# Reading the interface between a minibinder and TsaE

The target is the tRNA threonylcarbamoyladenosine biosynthesis protein TsaE from Hydrogenothermaceae: MEEKVLVKNLKELESFTQDFSKRLKGNEVILLEGDLGAGKTTFTKYLLKALGVEEEVTSPTFGIMNQYEGKNFDIYHLDMYRINSFDISDFIGKGLVIIEWPKENIDYKNVYKITINQLEDDSRLFIIEGG

The starting design is a 90-residue minibinder: MSVQALLREAKERVDAREFASDEEEAAFLADALTEIFRRAGYDVNAAEMRRHIGLLAEGGITTVKPKGNVVTFAYHKDGKEKDRLVVRKR

Predicted structure:
């Protein structure tokens, strides 16, 4: 089922990520799609804060998967912009996996696909599929 | 200083320039990580960091997991862990 959420500013992003975080059990894969500058890393920062990550959250670099300890489960964060493929099987079920710039769909039951569209008034439309 | 802040500094150095190949990028990243982690008090063997991070030029990814005084770099390719580097803070 597809959900659409309009986020007009950072306060609404904080509320949205707090609400969304309550749906997560630590076995999901989140595929983040959106053009450069659409807000994928910013969404990730707010979501991880809502999940109890106290350290600074940054976009990962070339081949590095950042791992965080959340309040209830571990979180893995990967950016696939510069890599062509990645076999996620080692990480299924070990925590929440967040992938920016996914290159392929994941054959797994607990996948969220989130598309972030920047609108002309600088608001963001989040399209959430799966779960 | 957290491990995530060290990784951020390494990312900023990589992002500040362009590379002719993945091999050059991996070597630069390895050197940056060595310097940054040593400055933060970690006992880092430069050759081991170059060897481990150099694997990124072959594809795959490395997870970086801090636990207490230890940071574990684990290289994954083809659905399994293929190499591991452990560094310890003095």
């Amino acid at each position: 089922m597809e959900e659409k959420v309009l986020v007009k500013n950072l306060k609404e992003l904080e509320s949205f990520t707090q609400d969304f975080s309550k749906r997560l059990k630590g076995n999901e894969v989140i595929l983040l799609e959106g053009d450069l500058g659409a807000g994928k890393t910013t969404f990730t920062k707010y979501l991880l804060k809502a999940l109890g990550v106290e350290e600074e959250v940054t976009s990962p670099t070339f081949g590095i998967m950042n791992q965080y300890e959340g309040k209830n489960f571990d979180i893995y964060h990967l950016d696939m912009y510069r890599i062509n493929s990645f076999d996620i099987s080692d990480f299924i079920g070990k925590g929440l996996v967040i992938i920016e710039w996914p290159k392929e769909n994941i054959d797994y039951k607990n996948v969220y696909k989130i598309t972030i569209n920047q609108l002309e008034d600088d608001s963001r439309l989040f399209i959430i599929e799966g779960g | 200083m957290s491990v995530q802040a060290l990784l951020r500094e390494a990312k900023e150095r990589v992002d500040a320039r362009e590379f002719a190949s993945d091999e050059e990028e991996a070597a630069f990243l390895a050197d940056a990580l060595t310097e940054i982690f040593r400055r933060a008090g970690y006992d880092v063997n430069a050759a081991e960091m170059r060897r481990h991070i150099g694997l990124l030029a072959e594809g795959g990814i490395t997870t970086v997991k801090p636990k207490g005084n230890v940071v574990t770099f684990a290289y994954h390719k083809d659905g399994k862990e293929k190499d591991r580097l452990v560094v310890r803070k003095r």

The site centres on the target strand from Ile64 to Tyr68, which pairs with the binder's first strand. The binder's helices cover the preceding target loop, including Phe62, while its other strands reach a short target helix carrying Asp90 and Phe91. All structures and effects here come from computation, and none from experiment. Each variant is made from, and compared with, the current lead, meaning the best design so far.

## The helices over the target loop

The first variant changes Asp15 to Ala in the binder's first helix, where the aspartate only grazes target Thr61. Predicted affinity decreases. Alanine makes no lasting target contact, and although binder Lys11 gains hydrogen bonds to target Ser59, binder Asp22 and Leu29 lose their contacts with the target loop and strand. The aspartate may help position the helices indirectly.

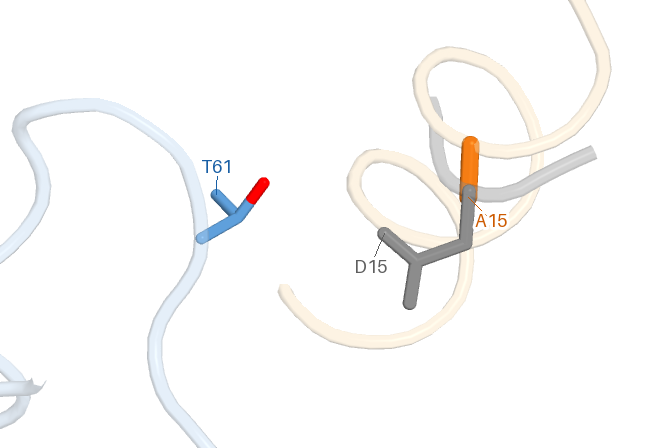
Asp15 to Ala near target Thr61, with the old side chain in gray, the new one in orange and target residues in blue. In every panel, a dashed line is a polar contact in that particular model; the discussion ignores those that don't recur across predictions.

In the second helix, binder Glu25 lies against target Phe62 and forms a salt bridge with target Arg82. With Glu25 to Met, the modelled interaction gets stronger, and this variant becomes the current lead. Methionine gives up the salt bridge but touches both residues. Its flexible, nonpolar chain plausibly suits the aromatic ring and the arginine's hydrocarbon stem, though that need not make it better than glutamate in every setting.

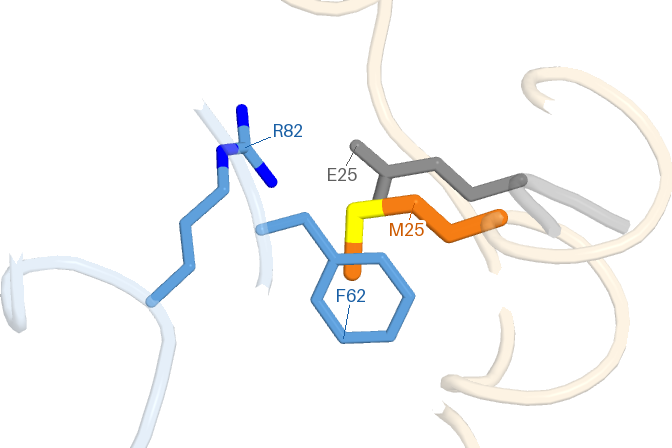
Glu25 to Met beside target Phe62 and Arg82.

## The binder's sheet

Binder His76, in the second strand, hydrogen bonds to target Asp90 and rests on target Phe91. Changing His76 to Tyr leaves predicted affinity about the same, so histidine stays. Tyrosine contacts both residues without the hydrogen bond, suggesting that a larger ring can make up for the lost polar contact.

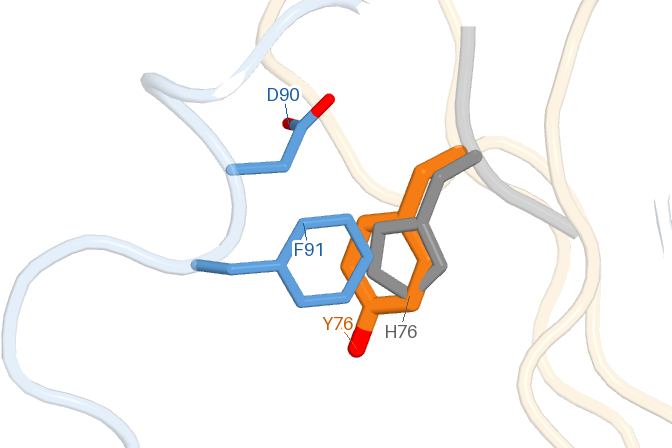
His76 to Tyr next to target Asp90 and Phe91.

Thr62 to Ile edits the binder's pairing strand, at a residue whose backbone hydrogen bonds to target Gly63 and Met65. The predicted effect is negative. Isoleucine preserves those bonds and touches target Ile64, while binder Val64 loses contact with that same residue. This exchange does not clearly explain the decline.

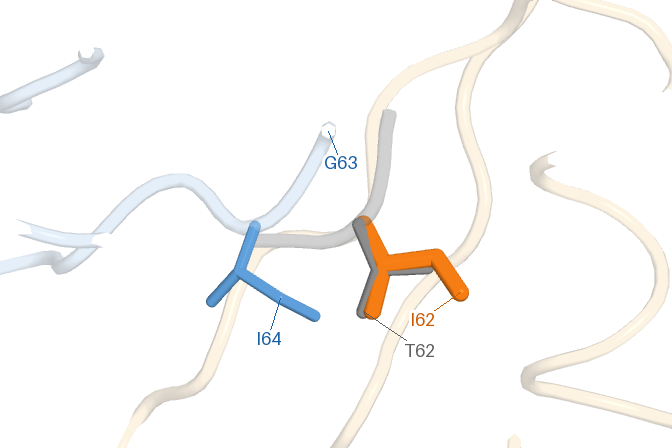
Thr62 to Ile with target Gly63 and Ile64.

Next door, binder Thr63 sits against target Met65, Tyr76 and Phe91. Thr63 to Asn increases predicted affinity and is carried forward alongside Met25. Asparagine keeps all of those neighbours and adds a hydrogen bond to target Gln67. The likely advantage is an amide that reaches a polar partner without leaving the largely hydrophobic patch.

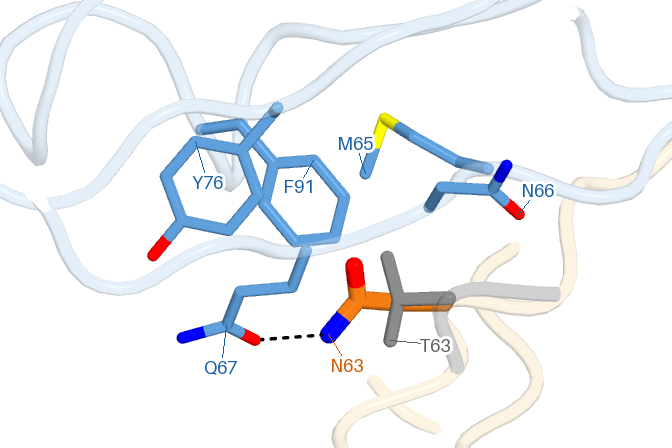
Thr63 to Asn among target Met65, Asn66, Gln67, Tyr76 and Phe91.

Ile61 to Ala shortens a binder side chain that nestles against target Met65 and Leu78. The modelled interaction gets weaker. Alanine touches target Gly63 and Phe86 instead, and a methyl group is probably too small to fill the hydrophobic space that isoleucine occupies.

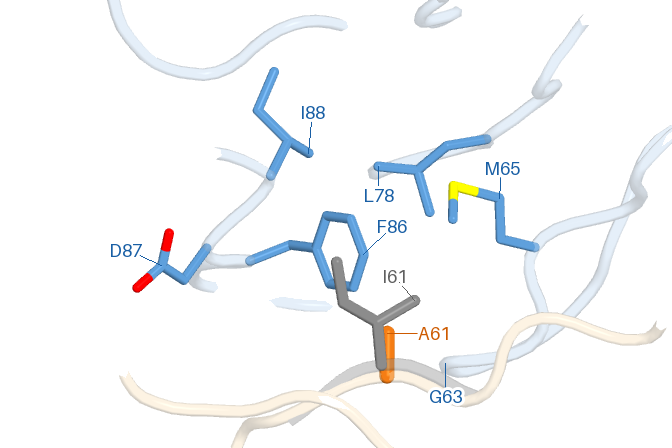
Ile61 to Ala near target Gly63, Met65, Leu78 and Phe86.

Further along the strand, binder Lys65 leans on target Gln67. When the edit is Lys65 to Tyr, predicted affinity decreases. The ring still meets Gln67 but finds no new partner, and binder Gln4 loses contact with target Glu56. A flexible, charged chain may suit this polar edge better, though the contacts say little about why.

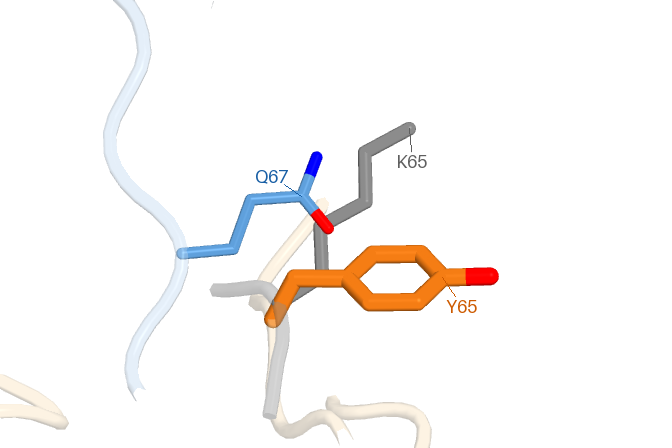
Lys65 to Tyr beside target Gln67.

Binder Lys80, in the third strand, hydrogen bonds through its backbone to target Asp90. For Lys80 to His, the predicted effect is neutral, and the lead keeps lysine. Histidine makes the same bond, as one would expect of a contact that does not use the side chain.

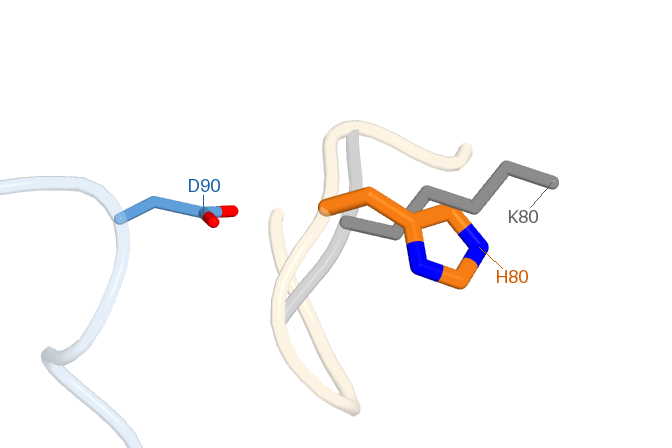
Lys80 to His near target Asp90.

## The helical face

Met25 to Glu restores the original binder residue at a position where methionine now touches target Phe62. The modelled interaction is essentially unchanged, and methionine stays. Glutamate keeps the Phe62 contact and recovers the salt bridge with target Arg82. With Asn63 present, the two side chains seem comparable, so methionine's earlier advantage should not be read as a general rule.

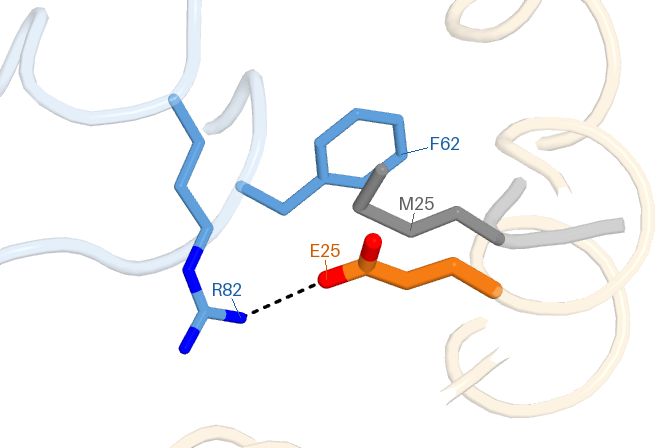
Met25 to Glu beside target Phe62 and Arg82.

In the first helix, binder Leu7 only brushes target Asn66. Changing Leu7 to Arg has a negative predicted effect. That is despite arginine reaching target Ile64 and Asn66 and hydrogen bonding to the latter. Placing a charge beside a hydrophobic residue may cost more than the bond returns, but the contacts alone do not account for the result.

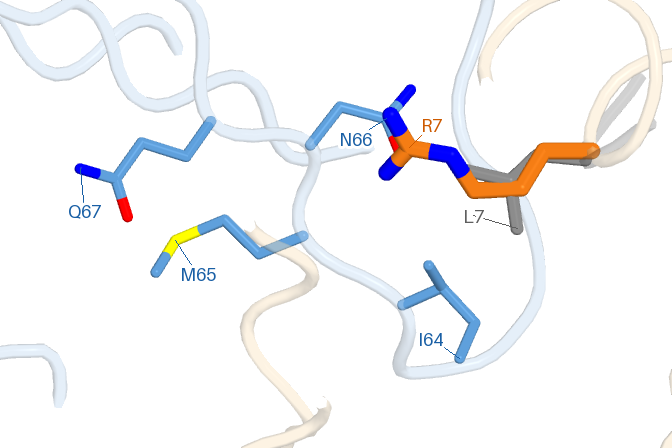
Leu7 to Arg along target Ile64, Met65, Asn66 and Gln67.

Its neighbour, binder Arg8, forms a salt bridge with target Glu56 and touches target Thr58. Predicted affinity holds steady with Arg8 to Lys, which is not adopted. Lysine retains the Thr58 contact but drops the salt bridge. The ion pair may contribute little, as is common where water competes for the charges.

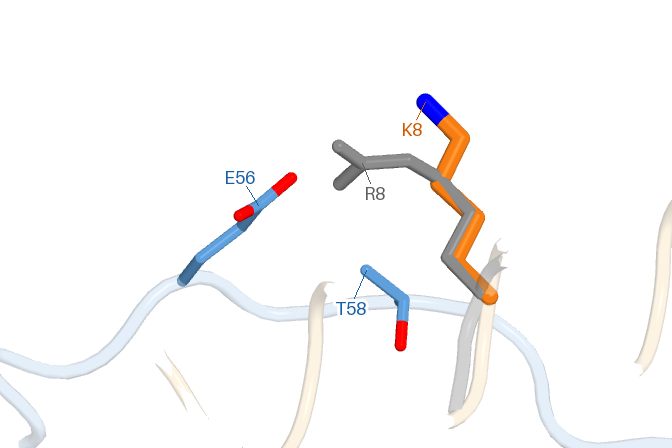
Arg8 to Lys near target Glu56 and Thr58.

## Around the paired strands

Thr62 to Ile comes up again, now with Asn63 beside it in the binder. Here the threonine already touches target Ile64, besides its backbone bonds to target Gly63 and Met65. This time the modelled interaction hardly changes, and threonine remains. Isoleucine reproduces the same contacts, so its extra bulk appears to offer no advantage in either background.

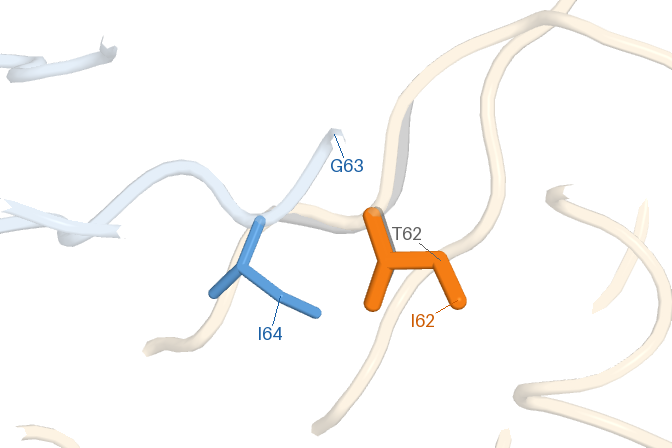
Thr62 to Ile, in the Asn63 background, with target Gly63 and Ile64.

Binder Leu56, in the third helix, covers target Phe62 and Gly63. With Leu56 to Tyr, predicted affinity decreases. Tyrosine keeps those contacts and extends to target Ile83, but other binder residues give way: Asp15 loses a salt bridge that it makes to target Arg82 in the current lead, Asp22 leaves target Phe62, and Leu29 leaves target Ile64. The larger ring probably disturbs how the neighbouring helices sit.

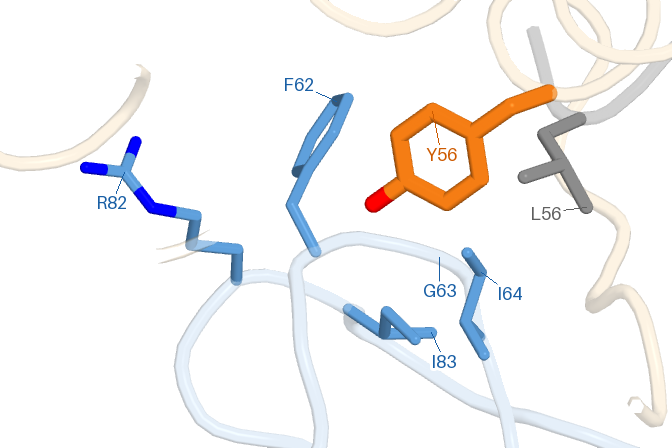
Leu56 to Tyr among target Phe62, Gly63, Ile64, Arg82 and Ile83.

Asn63 to Ser trims the binder residue that touches target Met65, Tyr76 and Phe91 and hydrogen bonds to target Gln67. The modelled interaction gets weaker. Serine retains only the Phe91 contact, and a new salt bridge from binder Lys67 to target Glu69 does not make up the difference. Taken with the threonine comparison, this suggests that the position needs both reach and a well-placed polar group.

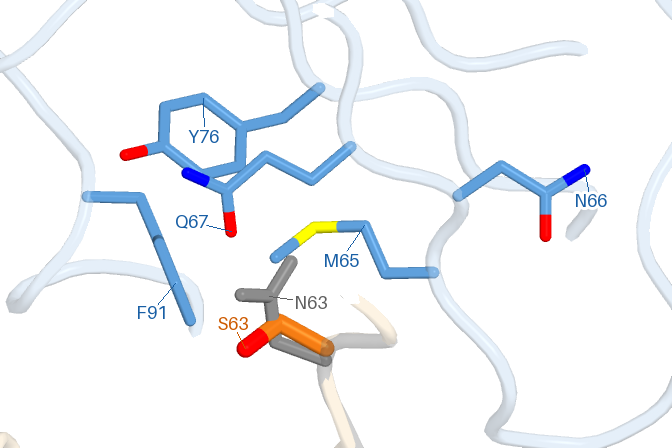
Asn63 to Ser among target Met65, Asn66, Gln67, Tyr76 and Phe91.

Lys80 to Glu reverses the charge of the binder residue whose backbone bonds to target Asp90. The predicted effect is negligible, and lysine is kept. The bond survives even with an acidic side chain, which supports the view that the main chain does the work here.

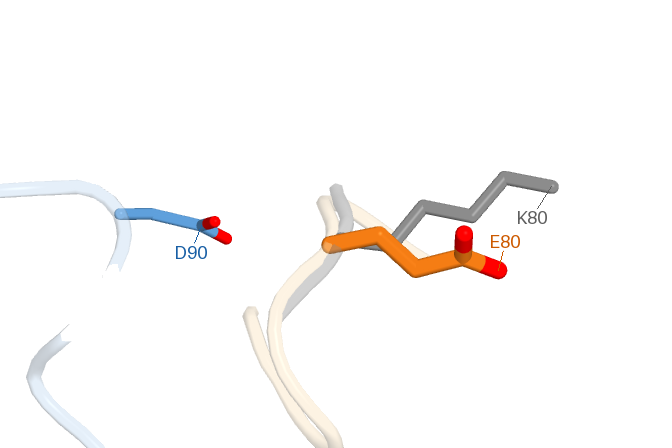
Lys80 to Glu near target Asp90.

## Across the helices and sheet

One variant combines Val14 to Ile, Arg38 to Gln, Thr62 to Val and His76 to Tyr in the binder. Beforehand, Val14 touches target Arg82, and Arg38 has no lasting target contact. Thr62 pairs with the target strand and touches target Ile64, while His76 lies against target Asp90 and Phe91, hydrogen bonding to the aspartate. Predicted affinity increases, and all four edits enter the current lead.

Ile14 only skims target Thr61 and Arg82, and Gln38 makes no steady contact either. Val62 keeps the threonine's contacts, and Tyr76 keeps the histidine's neighbours without the hydrogen bond. More hydrophobic surface against target Ile64 and Phe91 could help, but no single edit can take the credit, and Tyr76 alone made little difference earlier.

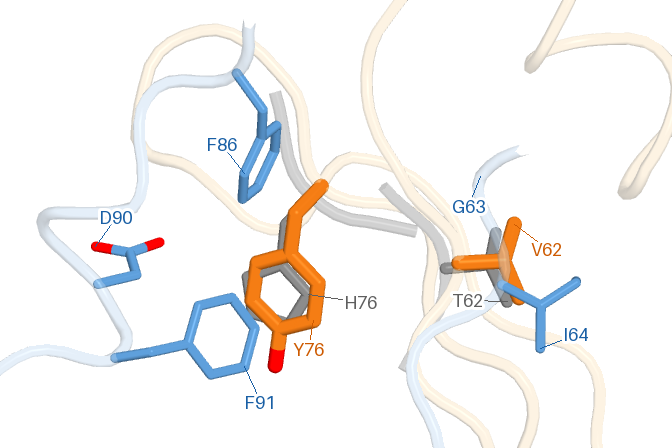
Thr62 to Val and His76 to Tyr with target Gly63, Ile64, Phe86, Asp90 and Phe91.

Leu29 to Tyr enlarges a residue in the binder's second helix that rests against target Ile64. The modelled interaction gets much weaker, so leucine stays. Tyrosine touches target Thr61 and Phe62 as well as Ile64, and binder Ala26 now meets target Phe62, but binder Ile61 loses target Leu78. The ring may be too bulky for this space, shifting the binder enough to loosen the fit of its strand.

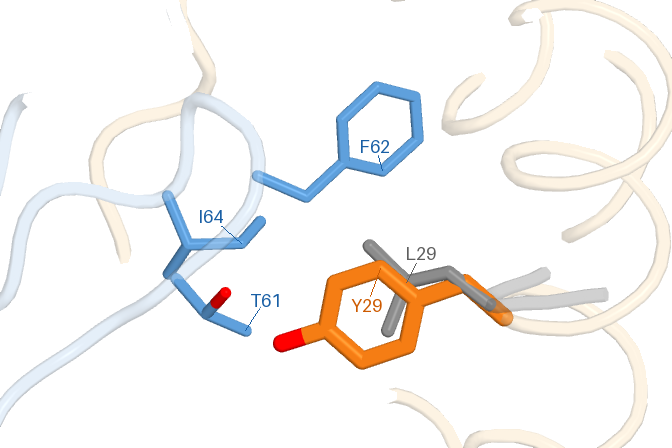
Leu29 to Tyr against target Thr61, Phe62 and Ile64.

## The whole interface

The best design overall carries Val14 to Ile, Glu25 to Met, Arg38 to Gln, Thr62 to Val, Thr63 to Asn and His76 to Tyr. Its predicted affinity is far higher than that of the starting design, and its interface is modelled with confidence.

Its sequence is: MSVQALLREAKERIDAREFASDEEMAAFLADALTEIFQRAGYDVNAAEMRRHIGLLAEGGIVNVKPKGNVVTFAYYKDGKEKDRLVVRKR

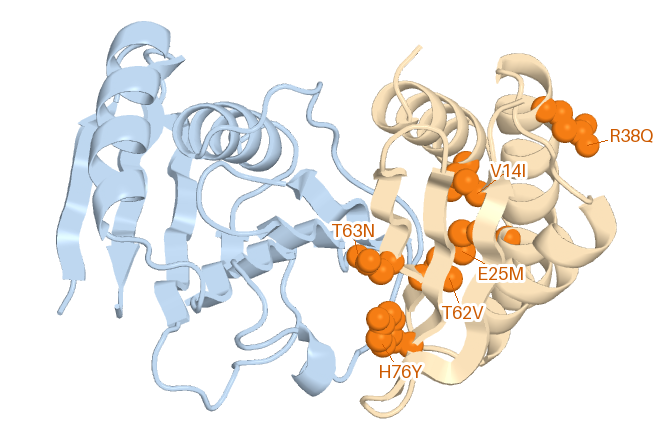
The final complex, with the target in pale blue, the binder in pale orange and side chains that differ from the start as orange spheres.

The predictions favor a binder strand that pairs, through the backbone of positions 62 and 64, with target Gly63, Met65 and Gln67. On that strand, binder position 61 does best with a substantial hydrophobic side chain such as isoleucine against target Met65 and Leu78. Position 63 does best with asparagine, which covers target Met65, Tyr76 and Phe91 while hydrogen bonding to Gln67. Shrinking either is predicted to weaken binding.

Around target Phe62 and Ile64, the predictions favor leucine at binder positions 29 and 56, with methionine or possibly glutamate at 25. There is more freedom at binder position 76, where histidine or tyrosine serves, at 8, where arginine or lysine does, and at 80, whose contact is through the backbone.

The changes to avoid in the binder, by these predictions, are tyrosine at 56, 65 and especially 29, arginine at 7, and alanine at 15. Isoleucine at 62 is neutral at best. On this target, a side chain that touches more residues does not necessarily improve predicted affinity, particularly when its neighbours lose their own contacts.